Tuning a minibinder against a Pectobacterium RHS repeat protein

The surface covered here is a run of beta strands and connecting loops, rich in aromatic and aliphatic side chains, on an RHS repeat domain-containing protein from Pectobacterium aquaticum. An 82-residue minibinder meets it with a short strand, two helices and nearby loops. All structures and binding effects below are predicted by computation, not measured.

Target sequence, possibly one domain of the protein: LQRTPDGGETRFEWVDNQLVAETDPLGGRTAYQRNDWGQVTEVTLPDGATHHYAYDDNGQLLAYIDPLGSEWHYQRNAAGQVVEVNDPEGREWLYRYGDTGQLSTVIGPD

Starting binder: REITLNPDDFNLDGVSSEAEAPPAFQKLLDELYEAYEDGDGSNEEIIEALRSLLVLAVNFDPDDNAHLIIRIHALIEEIERQ

Modelled complex:
Amino acid sequence: LQRTPDGGETRFEWVDNQLVAETDPLGGRTAYQRNDWGQVTEVTLPDGATHHYAYDDNGQLLAYIDPLGSEWHYQRNAAGQVVEVNDPEGREWLYRYGDTGQLSTVIGPD
Amino acid sequence: REITLNPDDFNLDGVSSEAEAPPAFQKLLDELYEAYEDGDGSNEEIIEALRSLLVLAVNFDPDDNAHLIIRIHALIEEIERQ
């Protein structure tokens, strides 16, 4: 439970030590669904909009899907770092990393 | 077009633990949202920063950053609708 300076509280619901919902100080509830490995696969926001997450065989995020069905896909190098993002229109964003693993370069589709 | 991240713009140097990463990502998102609302910087620059933040959050731990990822995508979509 985290309190803000204005005295509002966010409430958390847990099942089997996994967060399943949180309710903001205004009564808005966000709910989480998970796969068998405990990873979040769906988030339902207070307005009822659902956001979806798909994971690859290594348990890393493969795709994010918004409430309208628009998909963002992530490609990774052998170290597990994201090197390409494909947006819903099929455009590619490329990412390069430095010697210490820091993100160093972003190359857009143009 | 090639964009090289400026560490001063993101201040992500030294973020190396799961305990440090989600608060740092949240702080950066809040700063980018404020910049957008205040009209500081171009929308293109803010979107590019948001896309970089998204990748860092996804790399670090997408399960712990699930709500943050939603917020980043939502802000990108809002700015692109302008």

Substitutions are always in the binder, and target residues are identified as such. Each mutant is built on and compared with the reference, the best design so far, beginning with the starting binder.

1. What does Val55Thr do in helix 3? Prediction: binding is greatly reduced. Val55 rests against target Val82 and Tyr95, and the mutant cannot be placed on the target with confidence. Threonine has nearly valine's shape but trades a methyl for a hydroxyl, which suggests that this spot needs a nonpolar group.

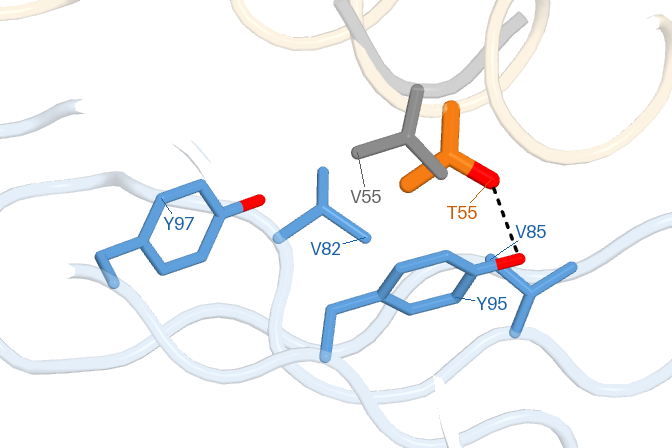
Val55Thr beside target Val82, Val85, Tyr95 and Tyr97, with the old side chain gray, the new one orange and target residues blue. Here and below, any dashes link polar atoms that lie close in one sampled model; the discussion ignores those that don't recur across predictions.

2. How do Asn59Arg, His67Gln and Glu80Gln fare together? Prediction: the mutant is far inferior by the computed score, with no reliable binding geometry. In the reference, Asn59 hydrogen-bonds to target Tyr97 and the backbone of target Val82, whereas His67 and Glu80 only graze the surface. A long arginine may be unable to make those bonds, though no substitution is isolated.

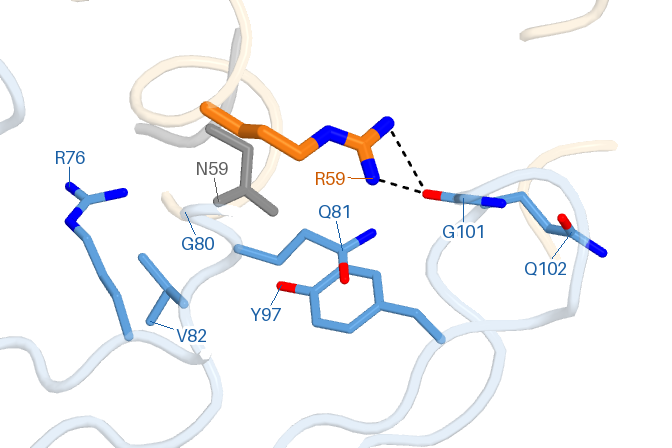
Asn59Arg near target Arg76, Gln81, Val82 and Tyr97.

3. What follows from Asp63Gly, His67Tyr and Ile70Val? Prediction: binding is essentially unchanged, so the reference stays. In the loop, Gly63 gives up a salt bridge to target Arg34 and a hydrogen bond to the target Val40 backbone. In helix 4, Val70 loses target Tyr53, while Tyr67 settles against target Tyr32 and Leu45. Gains and losses may cancel.

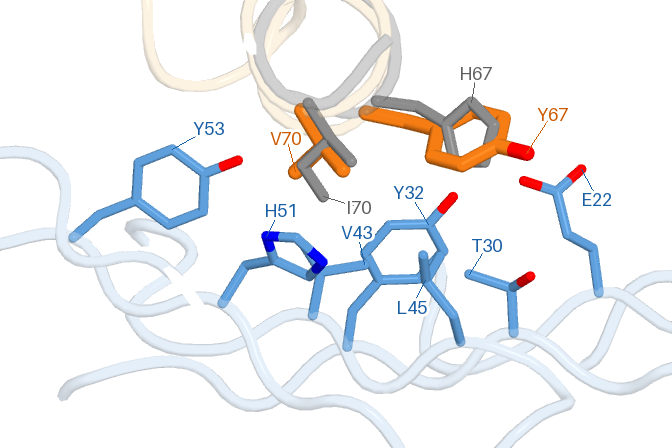
Ile70Val and His67Tyr among target Tyr32, Val43, Leu45, His51 and Tyr53.

4. What about Ile3Val, Leu5Trp and Asn59Thr? Prediction: binding is sharply reduced, and the model finds no convincing complex. Ile3 and Leu5 normally pair through their backbones with target Val106 and Ser104. A bulky tryptophan could disturb that pairing, or the short threonine could miss the hydrogen-bond partners of Asn59; this mutant cannot separate the possibilities.

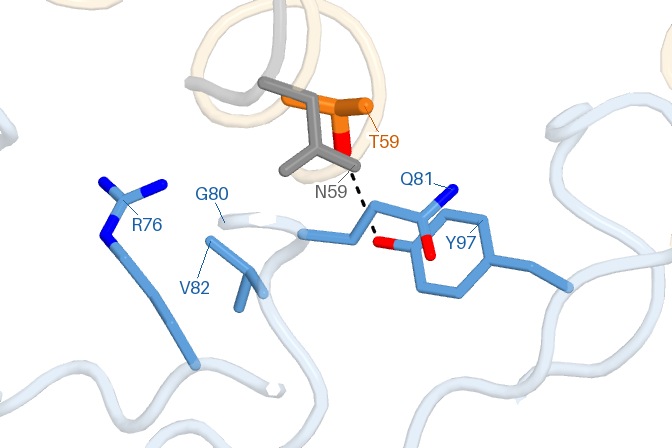
Asn59Thr near target Gln81, Val82 and Tyr97.

5. What is the effect of His67Arg alone? Prediction: binding is improved, and the mutant becomes the reference. Where histidine only brushes the target, arginine forms a salt bridge with target Glu22 and lies against target Tyr32. Its reach and charge plausibly suit this mixed acidic and aromatic patch, outweighing the loss of binder Leu5's contacts with target Leu103 and Ser104.

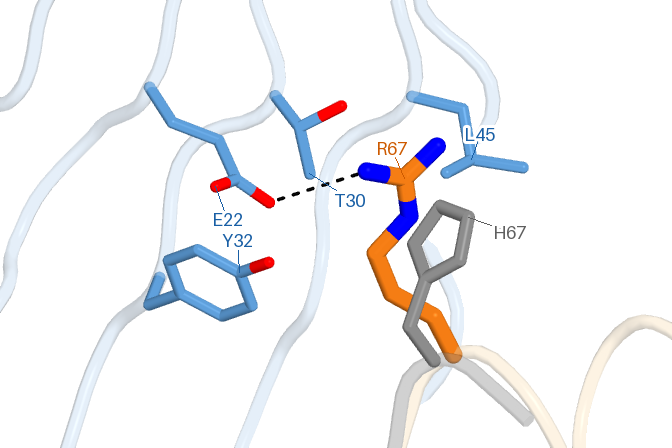
His67Arg with target Glu22, Thr30, Tyr32 and Leu45.

6. Where do Ile3Val, Ile47Val and Asp63Ser lead? Prediction: the mutant is superior by the computed score, and all three are carried forward. Val3 restores the backbone bond to target Val106, which had lapsed in the reference, and Leu5 regains its contacts. Ser63 keeps aspartate's hydrogen bonds to target Tyr55 and the Val40 backbone, and now sits against Val40. Val47 makes no steady contact. Better strand pairing may contribute, but the credit cannot be divided.

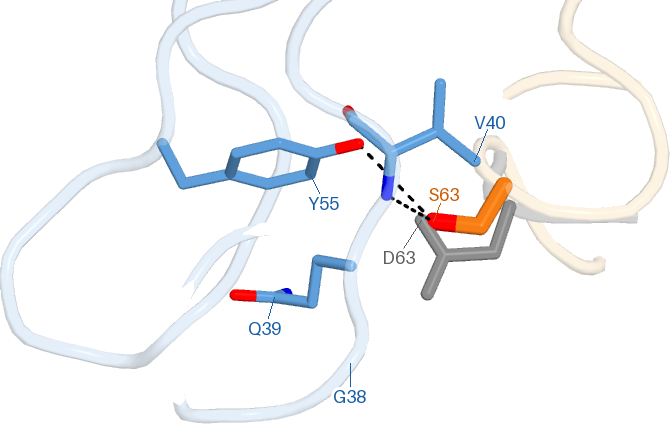
Asp63Ser with target Gly38, Gln39, Val40 and Tyr55.

7. How does the binder respond to Gly41Ala, Val58Ala and His73Phe? Prediction: binding is reduced. Ala58 loses valine's packing against target Leu61 and Tyr74, although its backbone bonds to target Arg76. Phe73 still meets target Tyr64 and Trp72 but has no group to replace histidine's hydrogen bond to target Tyr74. Position 41 lies off the interface, so the other two are likelier causes.

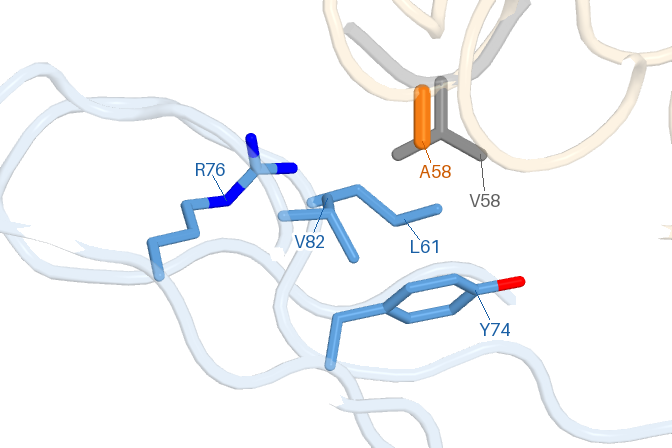
Val58Ala with target Leu61, Tyr74, Arg76 and Val82.

8. What comes of the charge reversal Glu77Lys in helix 4? Prediction: binding is about the same, and the substitution is not kept. Lysine turns an apparent repulsion with target Asp66 into a salt bridge but loses contact with target Trp72. Charge pairs near the edge of an interface are often screened by water, which may explain the lack of effect.

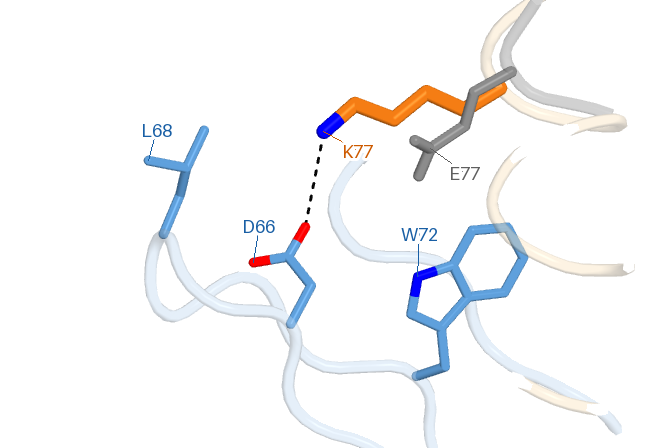
Glu77Lys with target Asp66, Leu68 and Trp72.

9. And His73Trp? Prediction: binding is heavily reduced, with no dependable docked structure. His73 fits against target Tyr64 and Trp72 while hydrogen-bonding to target Tyr74. Tryptophan's fused rings are probably too broad for that space.

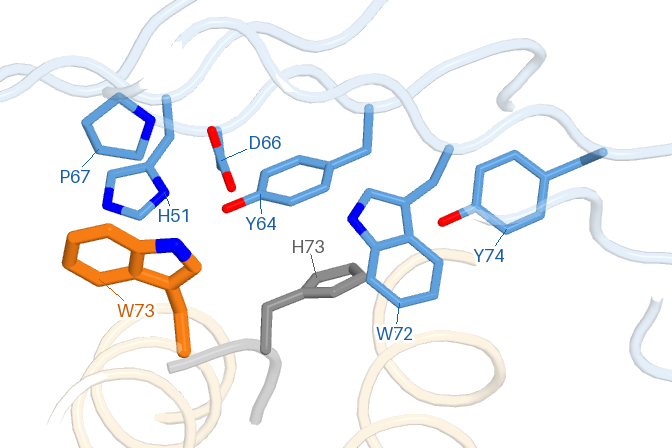
His73Trp among target His51, Tyr64, Trp72 and Tyr74.

10. What does Val58Ala do by itself? Prediction: the mutant is inferior by the computed score. Alanine still touches target Tyr74 and gains the backbone bond to target Arg76, but it no longer reaches target Leu61. Binder His73 also loses its hydrogen bond to target Tyr74. Valine's two methyl groups appear to supply packing that the new bond cannot replace, which could account for mutant 7 as well.

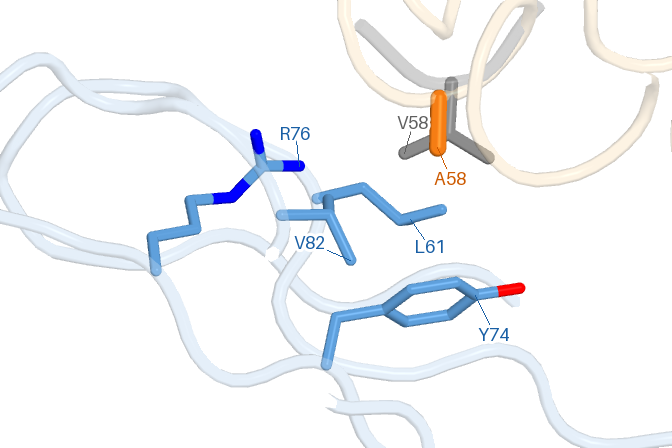
Val58Ala beside target Leu61, Tyr74, Arg76 and Val82.

11. What if Val58Ala, His73Phe and Glu77Lys are combined? Prediction: binding is reduced. Lys77 pairs with target Asp66 and this time keeps contact with target Trp72. However, Ala58 again misses target Leu61, and Phe73 lacks the bond to target Tyr74. Since Val58Ala is unfavorable alone, it may be sufficient explanation.

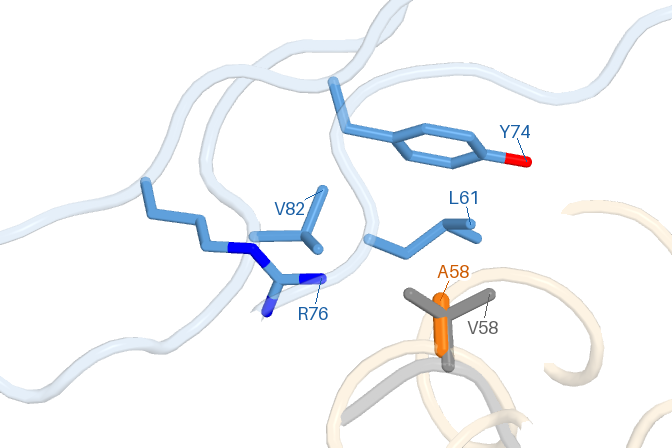
Val58Ala near target Leu61, Tyr74, Arg76 and Val82.

12. How do Glu2Trp, Leu5Val and Pro62Phe compare? Prediction: binding is effectively unchanged, and the reference stands. Trp2 keeps target Ile107 but not Thr105, and Phe62 loses proline's contact with target Leu61. Val5 retains only target Val106 as a packing partner, yet preserves the backbone bond to target Ser104. Strand pairing may matter more here than the exact side chains.

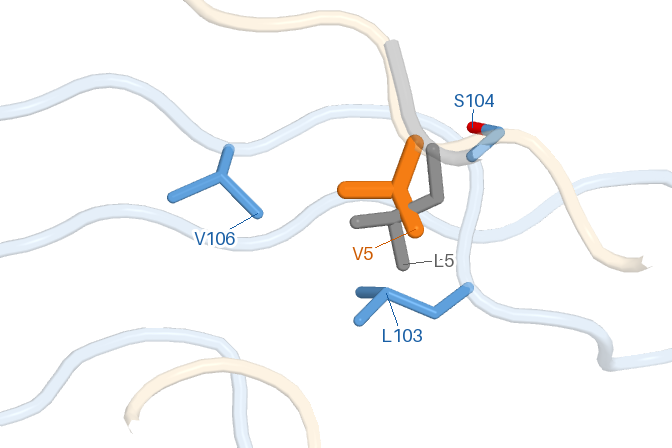
Leu5Val with target Leu103, Ser104 and Val106.

13. What results from Ser52Thr, Arg67Lys and Ile70Val? Prediction: binding stays about level, so none is adopted. Lys67 lies against target Tyr32 without the salt bridge to target Glu22. Val70 keeps target Val43 and His51 and exchanges target Tyr64 for Leu45, while Thr52 remains peripheral. Binder Arg51 gains a salt bridge to target Asp87, so either this compensates or the Glu22 pairing is dispensable.

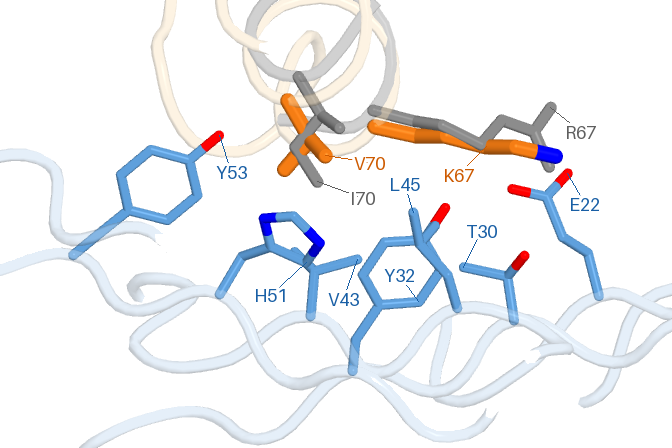
Ile70Val and Arg67Lys among target Glu22, Tyr32, Val43, Leu45 and His51.

14. What happens with Ser52Ala, Pro62Ala and His73Tyr? Prediction: binding is improved, and this mutant becomes the reference. Tyr73 keeps histidine's partners, packing against target Tyr64 and Trp72 and hydrogen-bonding to target Tyr74. Ala62 still touches target Leu61, and Ala52 only skims target Leu103 and Val106. Tyrosine may fill the aromatic site more fully, and alanine generally favors a helix, but the contacts do not reveal which substitution is responsible.

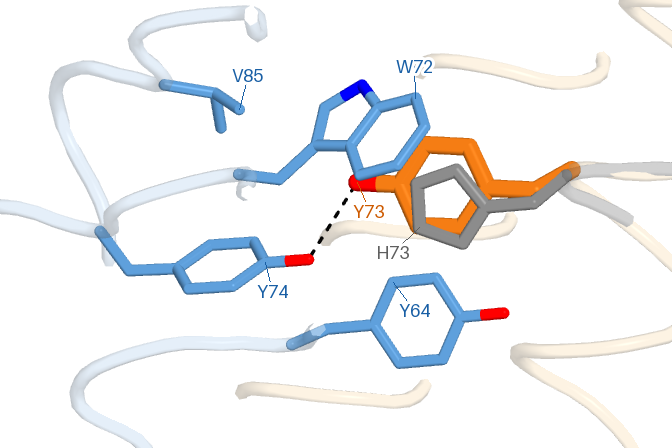
His73Tyr with target Tyr64, Trp72, Tyr74 and Val85.

15. What is the result of Val58Ala, Ile69Leu and Tyr73Phe? Prediction: the mutant is markedly inferior by the computed score. Ala58 touches target Tyr74 instead of Leu61, and Leu69 keeps target Tyr53 but loses Tyr64. Phe73 retains its aromatic neighbors, but without a hydroxyl it cannot hydrogen-bond to target Tyr74. Several losses in one region may compound each other.

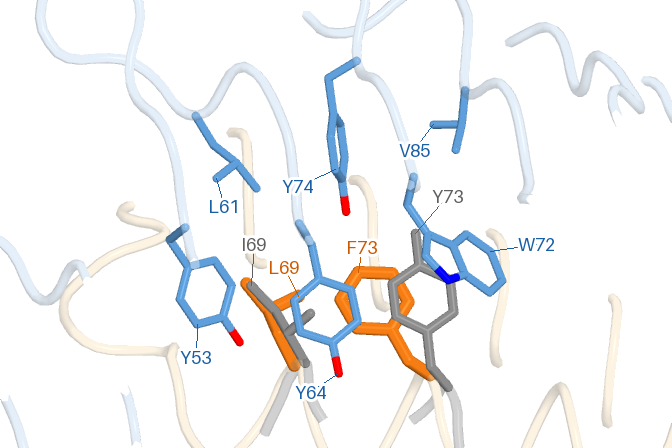
Tyr73Phe and Ile69Leu among target Tyr53, Leu61, Tyr64, Trp72 and Tyr74.

16. How about Arg51Tyr with Val58Ala and Tyr73Phe? Prediction: binding is reduced. Tyr51 stays against target Trp93 and adds hydrogen bonds to target Trp72 and, through its backbone, target Tyr95. The contact with target Leu61 at position 58 and the bond to target Tyr74 at position 73 are again lost. Those losses could mask any benefit, leaving the value of Tyr51 unresolved.

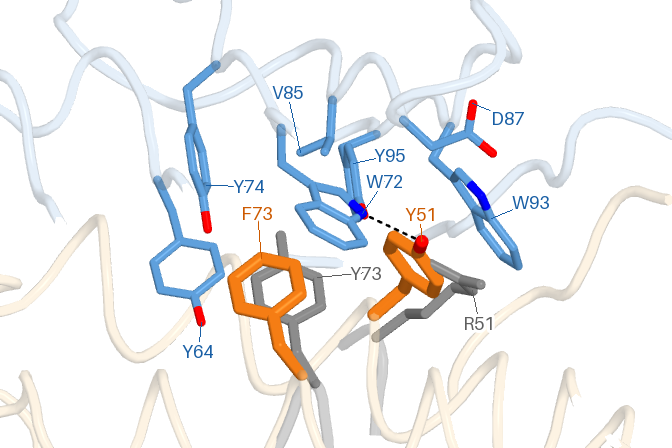
Tyr73Phe and Arg51Tyr among target Tyr64, Trp72, Tyr74, Trp93 and Tyr95.

17. What do Leu12Ile, Arg67Pro and Ile70His bring? Prediction: binding is strongly reduced. Pro67 touches target Tyr32 in place of Leu45, and His70 leaves target Val43 for Leu45 and Tyr64 while keeping His51. Position 12 is away from the interface. Proline may strain helix 4, and polar histidine may suit a site that accepts isoleucine or valine poorly, but neither is tested alone.

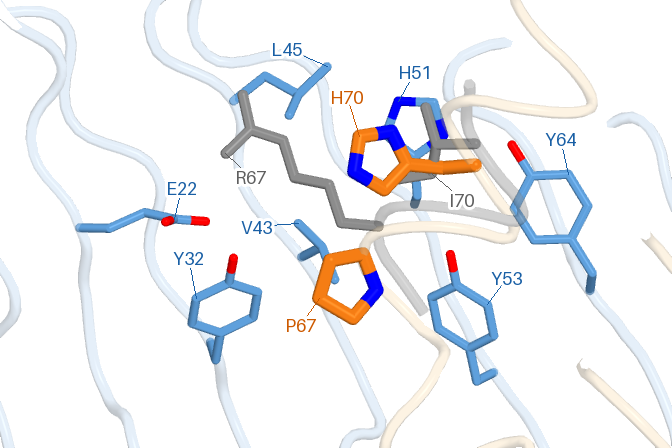
Ile70His and Arg67Pro among target Tyr32, Val43, Leu45, His51 and Tyr64.

18. What does Ile69Leu do on its own? Prediction: binding is practically unchanged, and the reference is retained. Leucine keeps target Tyr53 and loses Tyr64, while binder Val47 and Glu48 pick up contacts with target Trp93. Either isomer seems acceptable, so this substitution alone does not explain the large drop in mutant 15.

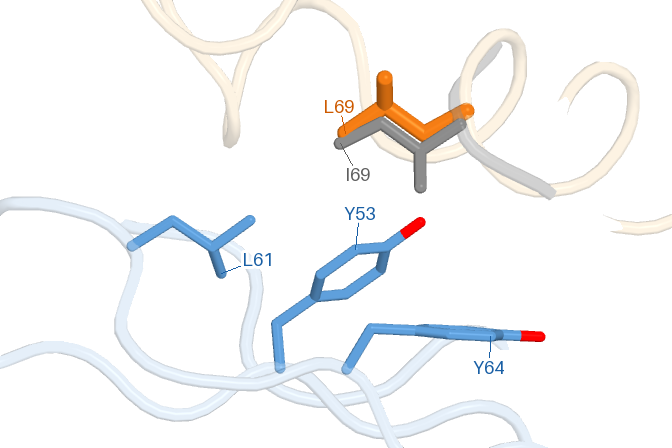
Ile69Leu with target Tyr53, Leu61 and Tyr64.

The best design overall is mutant 14, which carries Ile3Val, Ile47Val, Ser52Ala, Pro62Ala, Asp63Ser, His67Arg and His73Tyr. Its interface is modelled with confidence, and its predicted binding is greatly improved over the start.

Final binder: REVTLNPDDFNLDGVSSEAEAPPAFQKLLDELYEAYEDGDGSNEEIVEALRALLVLAVNFDASDNARLIIRIYALIEEIERQ

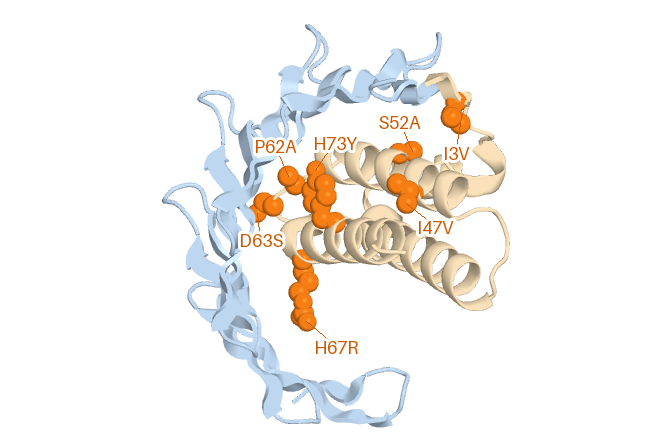
The final complex, with the target pale blue, the binder pale orange and side chains that differ from the start as orange spheres.

What does this target want from a binder? The predictions favor an N-terminal strand whose backbone pairs with target Ser104, Val106 and Gly108, with some freedom in its side chains. In helix 3, they favor nonpolar, branched Val55 against target Val82 and Tyr95, and Val58 against target Leu61. Asn59 is worth keeping for its hydrogen bonds to target Tyr97 and the Val82 backbone, although its replacements appear only in combinations. In the following loop, small Ala62 and Ser63 are accommodated beside target Leu61 and Val40.

In helix 4, the predictions favor arginine over histidine at 67. Its reach may matter as much as its charge, since it ends up against target Leu45 without a steady salt bridge to target Glu22. Positions 69 and 70 suit aliphatic side chains facing target Tyr53, Val43 and His51. Position 73 appears to want a single aromatic ring that can hydrogen-bond to target Tyr74, as tyrosine does.

The substitutions most clearly disfavored in the predictions are threonine at 55, alanine at 58 and tryptophan at 73. Tryptophan at 5, proline at 67 and histidine at 70 are suspect on evidence from combinations only, and a new salt bridge at 77 brings no predicted gain.